The target was a BON domain-containing protein from a Burkholderiales bacterium, or possibly one domain of it.

Target sequence: MNQANQLTPTPQKLREIANDIAKEAGISPGQVTIQANGNGGYTATVGGVSHSGSLKEVTDWARAEARRLAEESRSDDYGPGGM

The starting design was a helical minibinder of 94 residues: SLSEFIRKNAKKALKSPEAFQEFLEDLGVWIALNGFEPTPEQFKEVNEAIDILIKKYGYKEAHRLLEEAGKTKKFSEFIKKLKNFVKEAEKESN

A model of the two together, with the target as the first chain:
Amino acid sequence: MNQANQLTPTPQKLREIANDIAKEAGISPGQVTIQANGNGGYTATVGGVSHSGSLKEVTDWARAEARRLAEESRSDDYGPGGM
Amino acid sequence: SLSEFIRKNAKKALKSPEAFQEFLEDLGVWIALNGFEPTPEQFKEVNEAIDILIKKYGYKEAHRLLEEAGKTKKFSEFIKKLKNFVKEAEKESN
Repeated sequence: MNQANQLTPTPQKLREIANDIAKEAGISPGQVTIQANGNGGYTATVGGVSHSGSLKEVTDWARAEARRLAEESRSDDYGPGGM
Repeated sequence: SLSEFIRKNAKKALKSPEAFQEFLEDLGVWIALNGFEPTPEQFKEVNEAIDILIKKYGYKEAHRLLEEAGKTKKFSEFIKKLKNFVKEAEKESN
């Protein structure tokens, strides 16, 4: 198999994007994933909820959903200095 | 823009063959994130064109041609310009 150039987003790059989204929202990195679905599209999963579309669509969705998940997790005291 | 992304990454991309491959991965992510929605076949066409240009001209010239092609506003025109550069490269190979 000829593997010369990697223009298509790799699983590693998708994991980096997903981890950045989780970090931005303040949720666990394991709660955000993004995978290529084999047909030119992508599927993002945040806290067990999934959305599919273009990479732009799923990353935009994942940012919003991660923020929502973080807010739902505020059942605890989220004051400025938790230990 | 596509050409601006390619230009901004020139110094890093041209440090080594490995750095150029990382640049190409970043470029693919950038293209996908900027709403062009390329098909897998379109990505393959771009990958094949870039590989030919690298083999013919080396990394520095291939990067320059990539930046020039990226001055387009449509992904289809980007591919068309790259294919034209490949035609020139193949003509010179004989």

The site on the target comprised an N-terminal loop from Q3 to T10, the helical residues K13, I17, L55, K56, E57 and T59, the strand residue Y42, and the loop residues N39 and G40. All structures were computed rather than measured, and the effect of each replacement was likewise judged from the predicted interface. Each variant was made from, and compared with, the best design so far, called the reference.

## Variant 1: A10E

A10E placed an acidic side chain in the first helix of the starting binder, whose position on the target could not be modelled reliably. Predicted affinity was essentially unchanged, and the position remained uncertain.

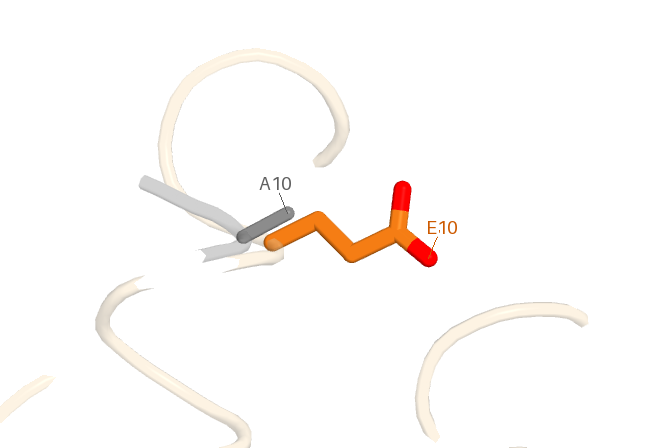
A10E, with the old side chain gray and the new one orange; target residues, blue in other close-ups, are too distant to appear. Only one of the repeated predictions is pictured each time, with dashes for its possible hydrogen bonds; the text goes by what most predictions agree on, which may be fewer bonds.

## Variant 2: L24Y+E25M

L24Y+E25M added an aromatic ring and removed a charge in the binder's second helix, where no contacts could yet be assigned. The pair lowered predicted affinity. Without a dependable model of either complex, the cause was unclear.

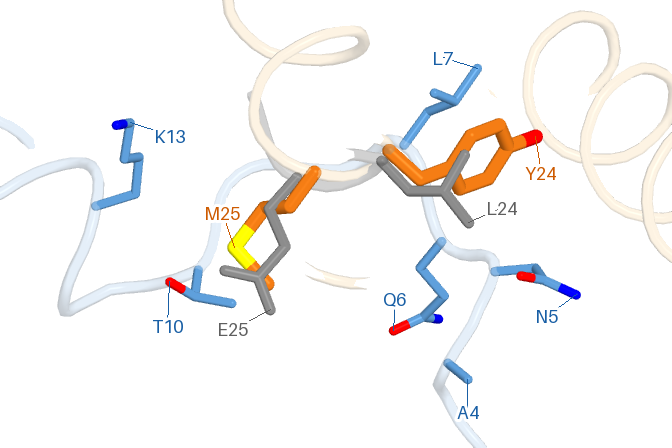
L24Y+E25M with target A4 to L7, T10 and K13.

## Variant 3: I31F

I31F enlarged a hydrophobic side chain in the second helix, again with no established target partner. Predicted affinity fell, and no reliable arrangement emerged to explain why.

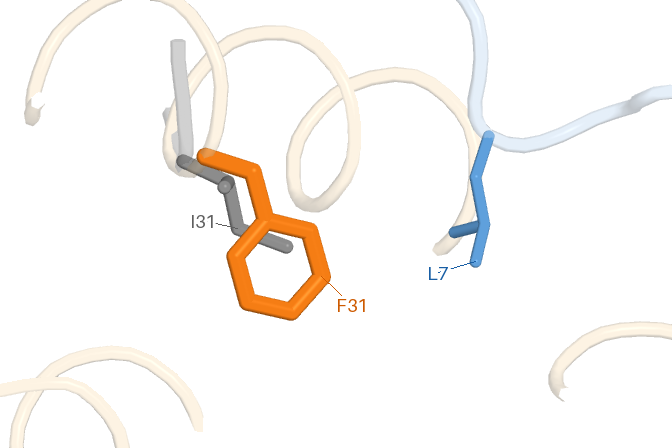
I31F with target L7.

## Variant 4: A32M

A32M lengthened the neighbouring side chain, whose contacts were equally uncertain. Predicted affinity stayed about level, and the binder still had no settled placement. The starting design remained the reference.

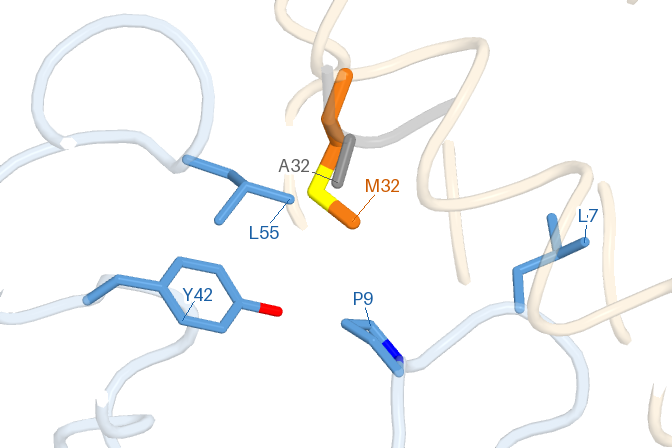
A32M with target L7, P9, Y42 and L55.

## Variant 5: Q21R+L24Y+F43L

Q21R+L24Y+F43L changed two positions in the second helix and one in the third, none with defined contacts. Predicted affinity rose, and the variant became the reference.

The binder now lay against the target's N-terminal loop. R21 rested on target Q3 and hydrogen-bonded to its backbone, Y24 covered target N5, Q6 and L7, and L43 met target L7 and T8. Together they probably provided a surface complementary to the loop, although no single replacement could be credited.

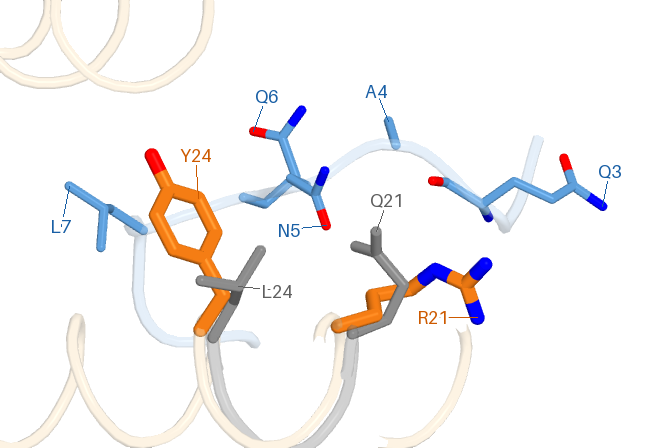
Q21R and L24Y with target Q3 to L7.

## Variant 6: R21K+Y24L+L43N

R21K+Y24L+L43N altered the same three positions, which contacted the target between Q3 and T8. Predicted affinity hardly moved, so the reference was retained.

K21 shifted to target Q6, L24 only grazed the loop, and binder F20, I31 and D51 lost contacts. New hydrogen bonds may have compensated: N43 made one to target T8, and binder N47 another to the backbone of target Q6.

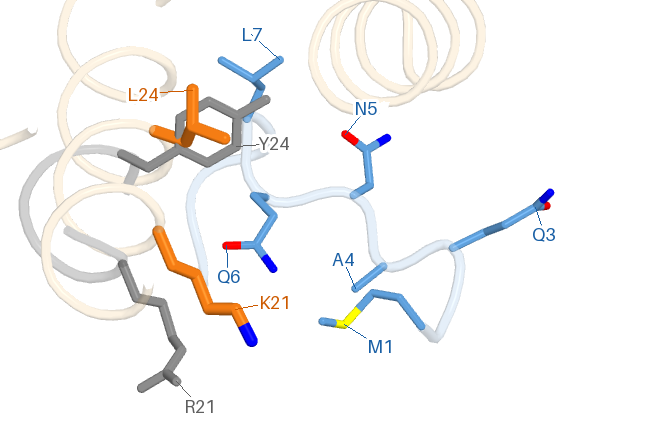
R21K and Y24L with target M1 and Q3 to L7.

## Variant 7: L27Q

L27Q replaced a second-helix leucine that packed against target L7. Predicted affinity fell sharply, and the complex could no longer be modelled with confidence. A polar amide was probably a poor substitute in a hydrophobic contact between two leucines.

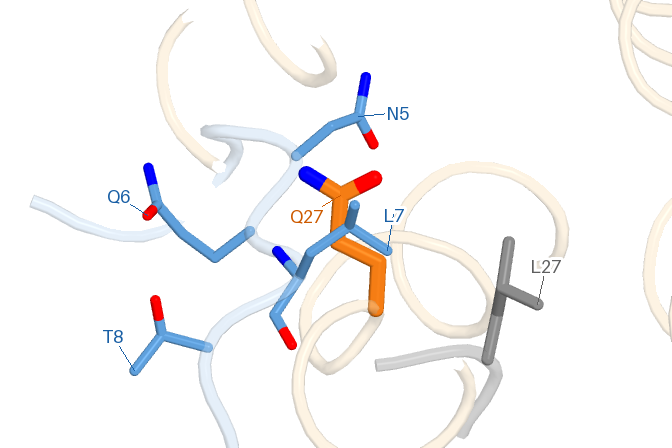
L27Q superimposed on the reference pose, with target N5 to T8.

## Variant 8: E37K

E37K reversed the charge of a binder loop residue that touched target S54 and lay near the similarly charged target E57. Predicted affinity fell, and the binder's placement became uncertain. Lysine should have relieved the repulsion, so the contacts did not explain this result.

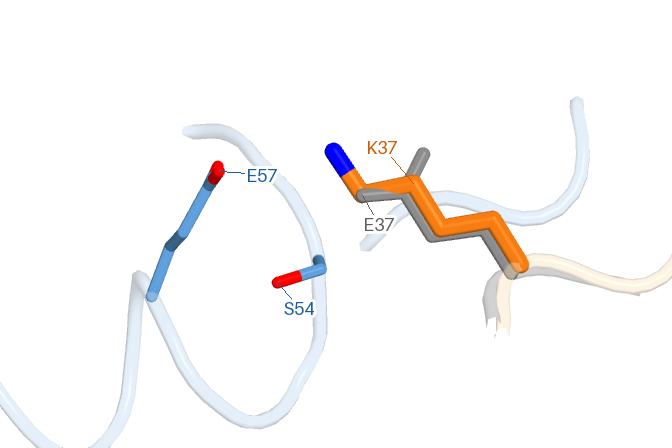
E37K superimposed on the reference pose, with target S54 and E57.

## Variant 9: A32M

A32M recurred in a binder whose A32 now touched target L55. A rise in predicted affinity made this variant the reference.

M32 reached target T8 and P9 as well as L55, while binder E25 gained packing against target P9 and hydrogen bonds to target T10. The long, flexible methionine appeared to bridge the target's loop and helix. Its lack of effect in variant 4 suggested that the benefit depended on the replacements adopted since.

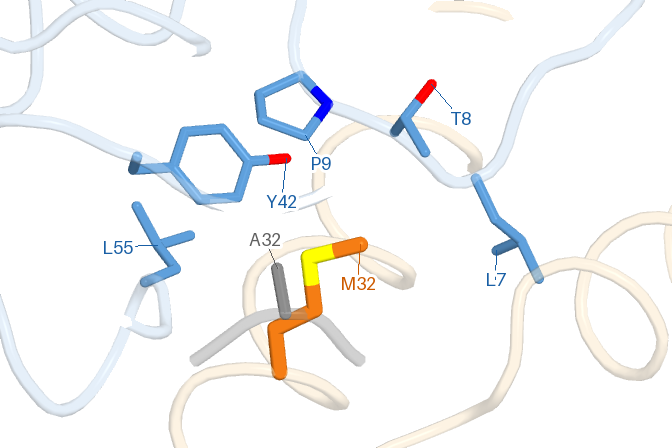
A32M with target L7, T8, P9, Y42 and L55.

## Variant 10: E25M+L27Q+I54D

E25M+L27Q+I54D affected three contacts: E25 with target P9, T10 and K13, L27 with target L7, and a marginal one between third-helix I54 and target N5. The fall in predicted affinity was large, and no reliable pose remained. L27Q had been similarly damaging alone and may have sufficed, leaving the other two replacements unresolved.

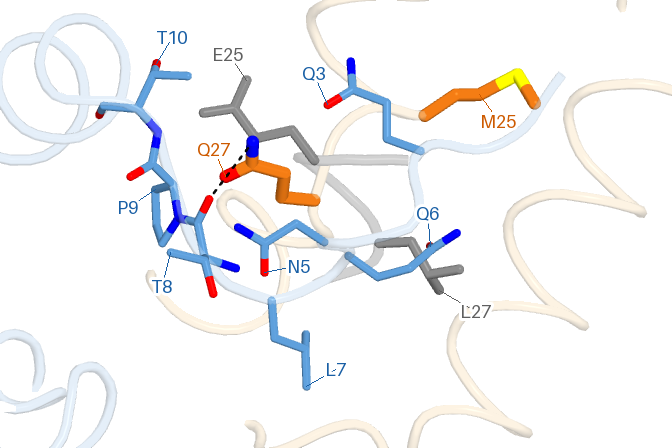
E25M and L27Q with target Q3 and N5 to T10.

## Variant 11: L33Q+N47F

In L33Q+N47F, the second-helix leucine had rested on target L55, K56 and T59, while the third-helix asparagine had brushed target N5 to L7. Predicted affinity dropped steeply, and the interface became undefined. Lost hydrophobic packing, crowding by phenylalanine, or both could have been responsible.

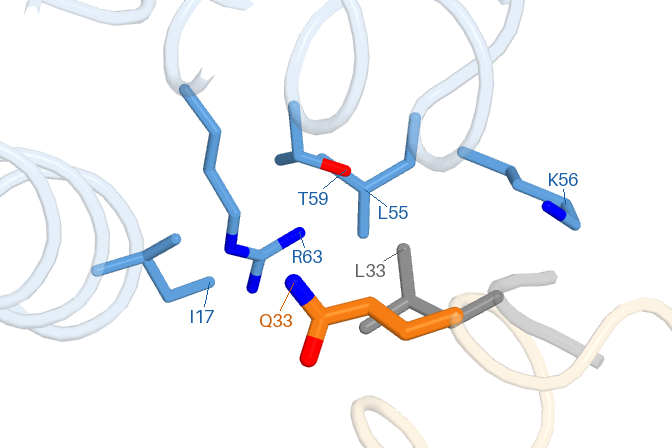
L33Q with target I17, L55, K56, T59 and R63.

## Variant 12: R21K

R21K kept the positive charge of a side chain that lay against target Q3. Predicted affinity fell markedly. K21 contacted target A4 instead, and binder E37 touched target S54.

Arginine's broader guanidinium group may have suited this end of the loop. However, the modest contact changes hardly explained so large a loss, and lysine had been tolerated in the different setting of variant 6.

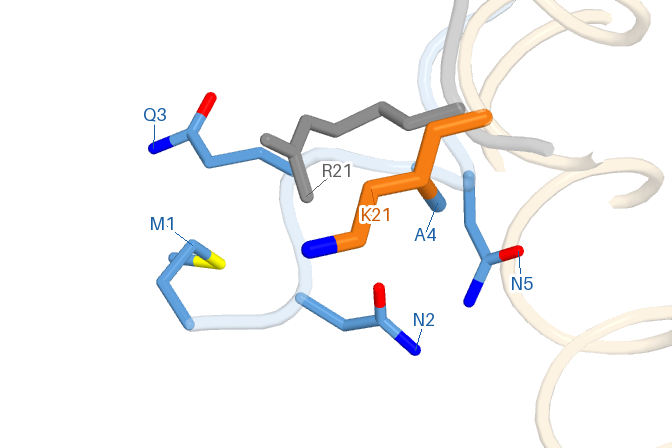
R21K with target M1 to N5.

## Variant 13: E25M

E25M alone replaced the glutamate that touched target P9, T10 and K13 and hydrogen-bonded to T10. Predicted affinity rose, and the replacement was carried forward.

M25 gave up the hydrogen bonds but still packed against target P9 and K13. A nonpolar side chain plausibly suited the proline ring and lysine's aliphatic stem, while avoiding the cost of partly burying a charge.

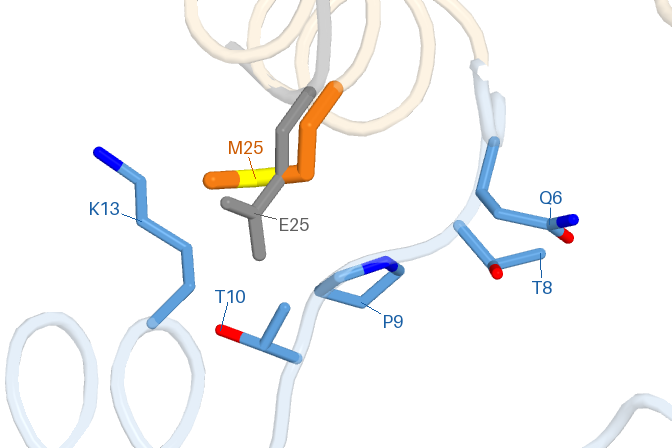
E25M with target Q6, T8, P9, T10 and K13.

## Variant 14: V29G

V29G removed a second-helix side chain that also lay against target P9 and K13. Predicted affinity fell far below that of the reference, and the binder lost its defined position. Glycine probably left a gap in the packing and may also have destabilised the helix.

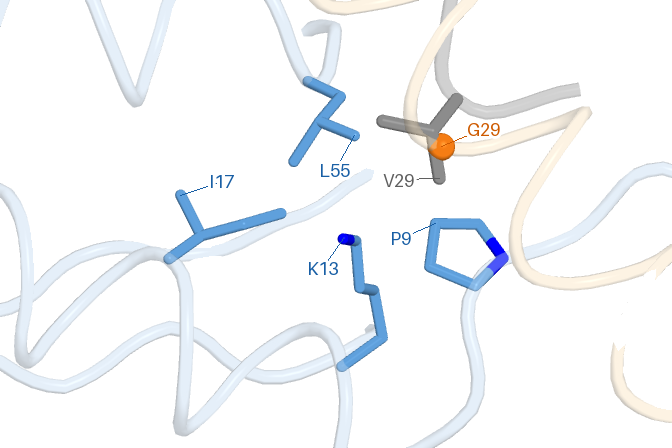
V29G with target P9, K13, I17 and L55.

## Variant 15: D26E+F36Y

D26E+F36Y lengthened a second-helix acid that formed a salt bridge with target K13, and added a hydroxyl to a loop residue without persistent target contact. Predicted affinity rose, and both replacements entered the reference.

E26 kept the salt bridge and now also packed against target K13, while binder I31 gained contact with target L7. Y36 still had no consistent partner. Glutamate's extra reach was therefore a plausible explanation, but neither replacement was tested alone.

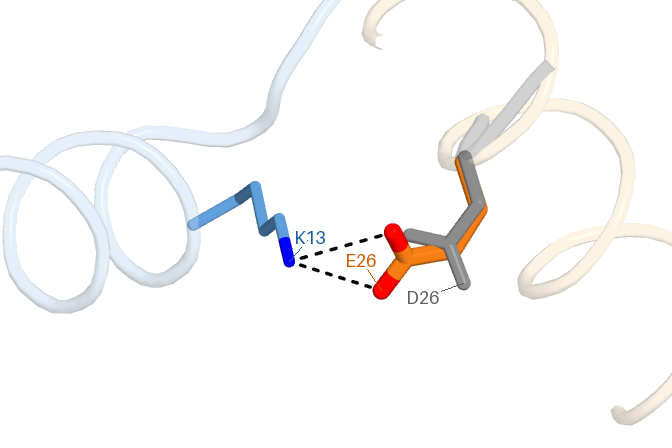
D26E with target K13.

## Variant 16: R21Q+Y24L+M25E

R21Q+Y24L+M25E restored three starting residues at positions that together contacted target Q3 to L7, P9 and K13. A large fall in predicted affinity followed.

Q21 only skimmed target Q6, L24 did not reach target N5, and binder E26 lost its salt bridge to target K13. Binder E25, N47 and D51 gained hydrogen bonds to the loop, but these apparently could not offset the lost packing and charge pairing.

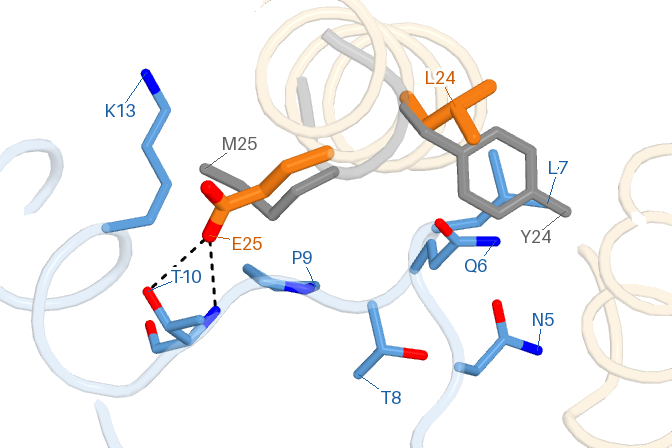
Y24L and M25E with target N5 to T10 and K13.

## Variant 17: E61K

E61K reversed a charge in the binder's fourth helix, at a position without sustained target contact. Predicted affinity remained much the same, and the reference stood. Binder L33 lost contact with target T59, but K61 stayed outside the interface, which probably explained the tolerance.

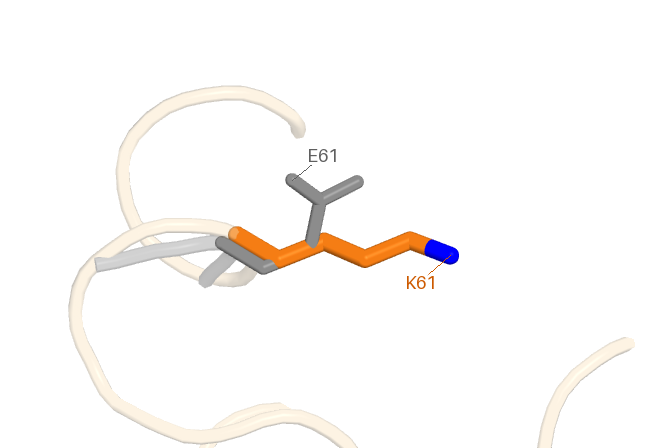
E61K, with no target residue near enough to be drawn.

## The final design and the target's preferences

The best design was variant 15, which carried Q21R+L24Y+E25M+D26E+A32M+F36Y+F43L. Its predicted affinity was far above that of the starting design, and its interface was modelled with confidence.

Final sequence: SLSEFIRKNAKKALKSPEAFREFYMELGVWIMLNGYEPTPEQLKEVNEAIDILIKKYGYKEAHRLLEEAGKTKKFSEFIKKLKNFVKEAEKESN

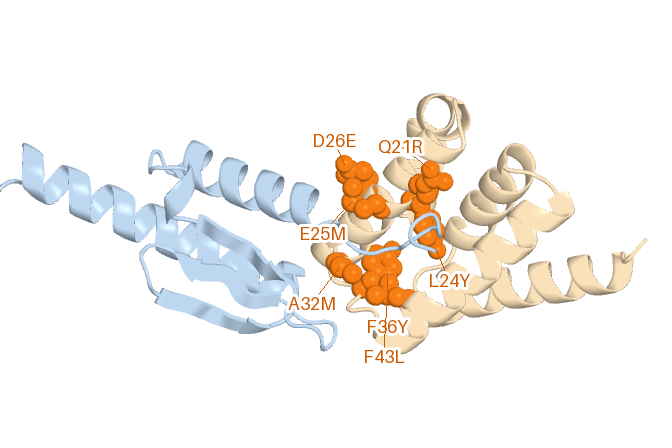
The final complex, with the target pale blue, the binder pale orange and side chains that differ from the start as orange spheres.

The predictions favoured a binder whose second helix carried most of the interface. Arginine at 21 and tyrosine at 24, together with F20, covered target Q3 to L7, supported by hydrogen bonds from binder N47 and D51. Hydrophobic side chains at 27, 31, 43 and 46 surrounded target L7. Methionine at 25 and valine at 29 suited target P9 and K13, with glutamate at 26 pairing with the lysine's charge. Methionine at 32 spanned target T8, P9, Y42 and L55, and leucine at 33 extended the packing to target T59.

The predictions disfavoured glutamine at 27, glycine at 29, lysine at 37 and, as a lone replacement, lysine at 21. They also argued against L33Q+N47F and, in the starting design, I31F. Overall, they favoured continuous nonpolar packing around target L7, P9 and L55, with a salt bridge to target K13, over extra hydrogen bonds gained at the expense of those contacts.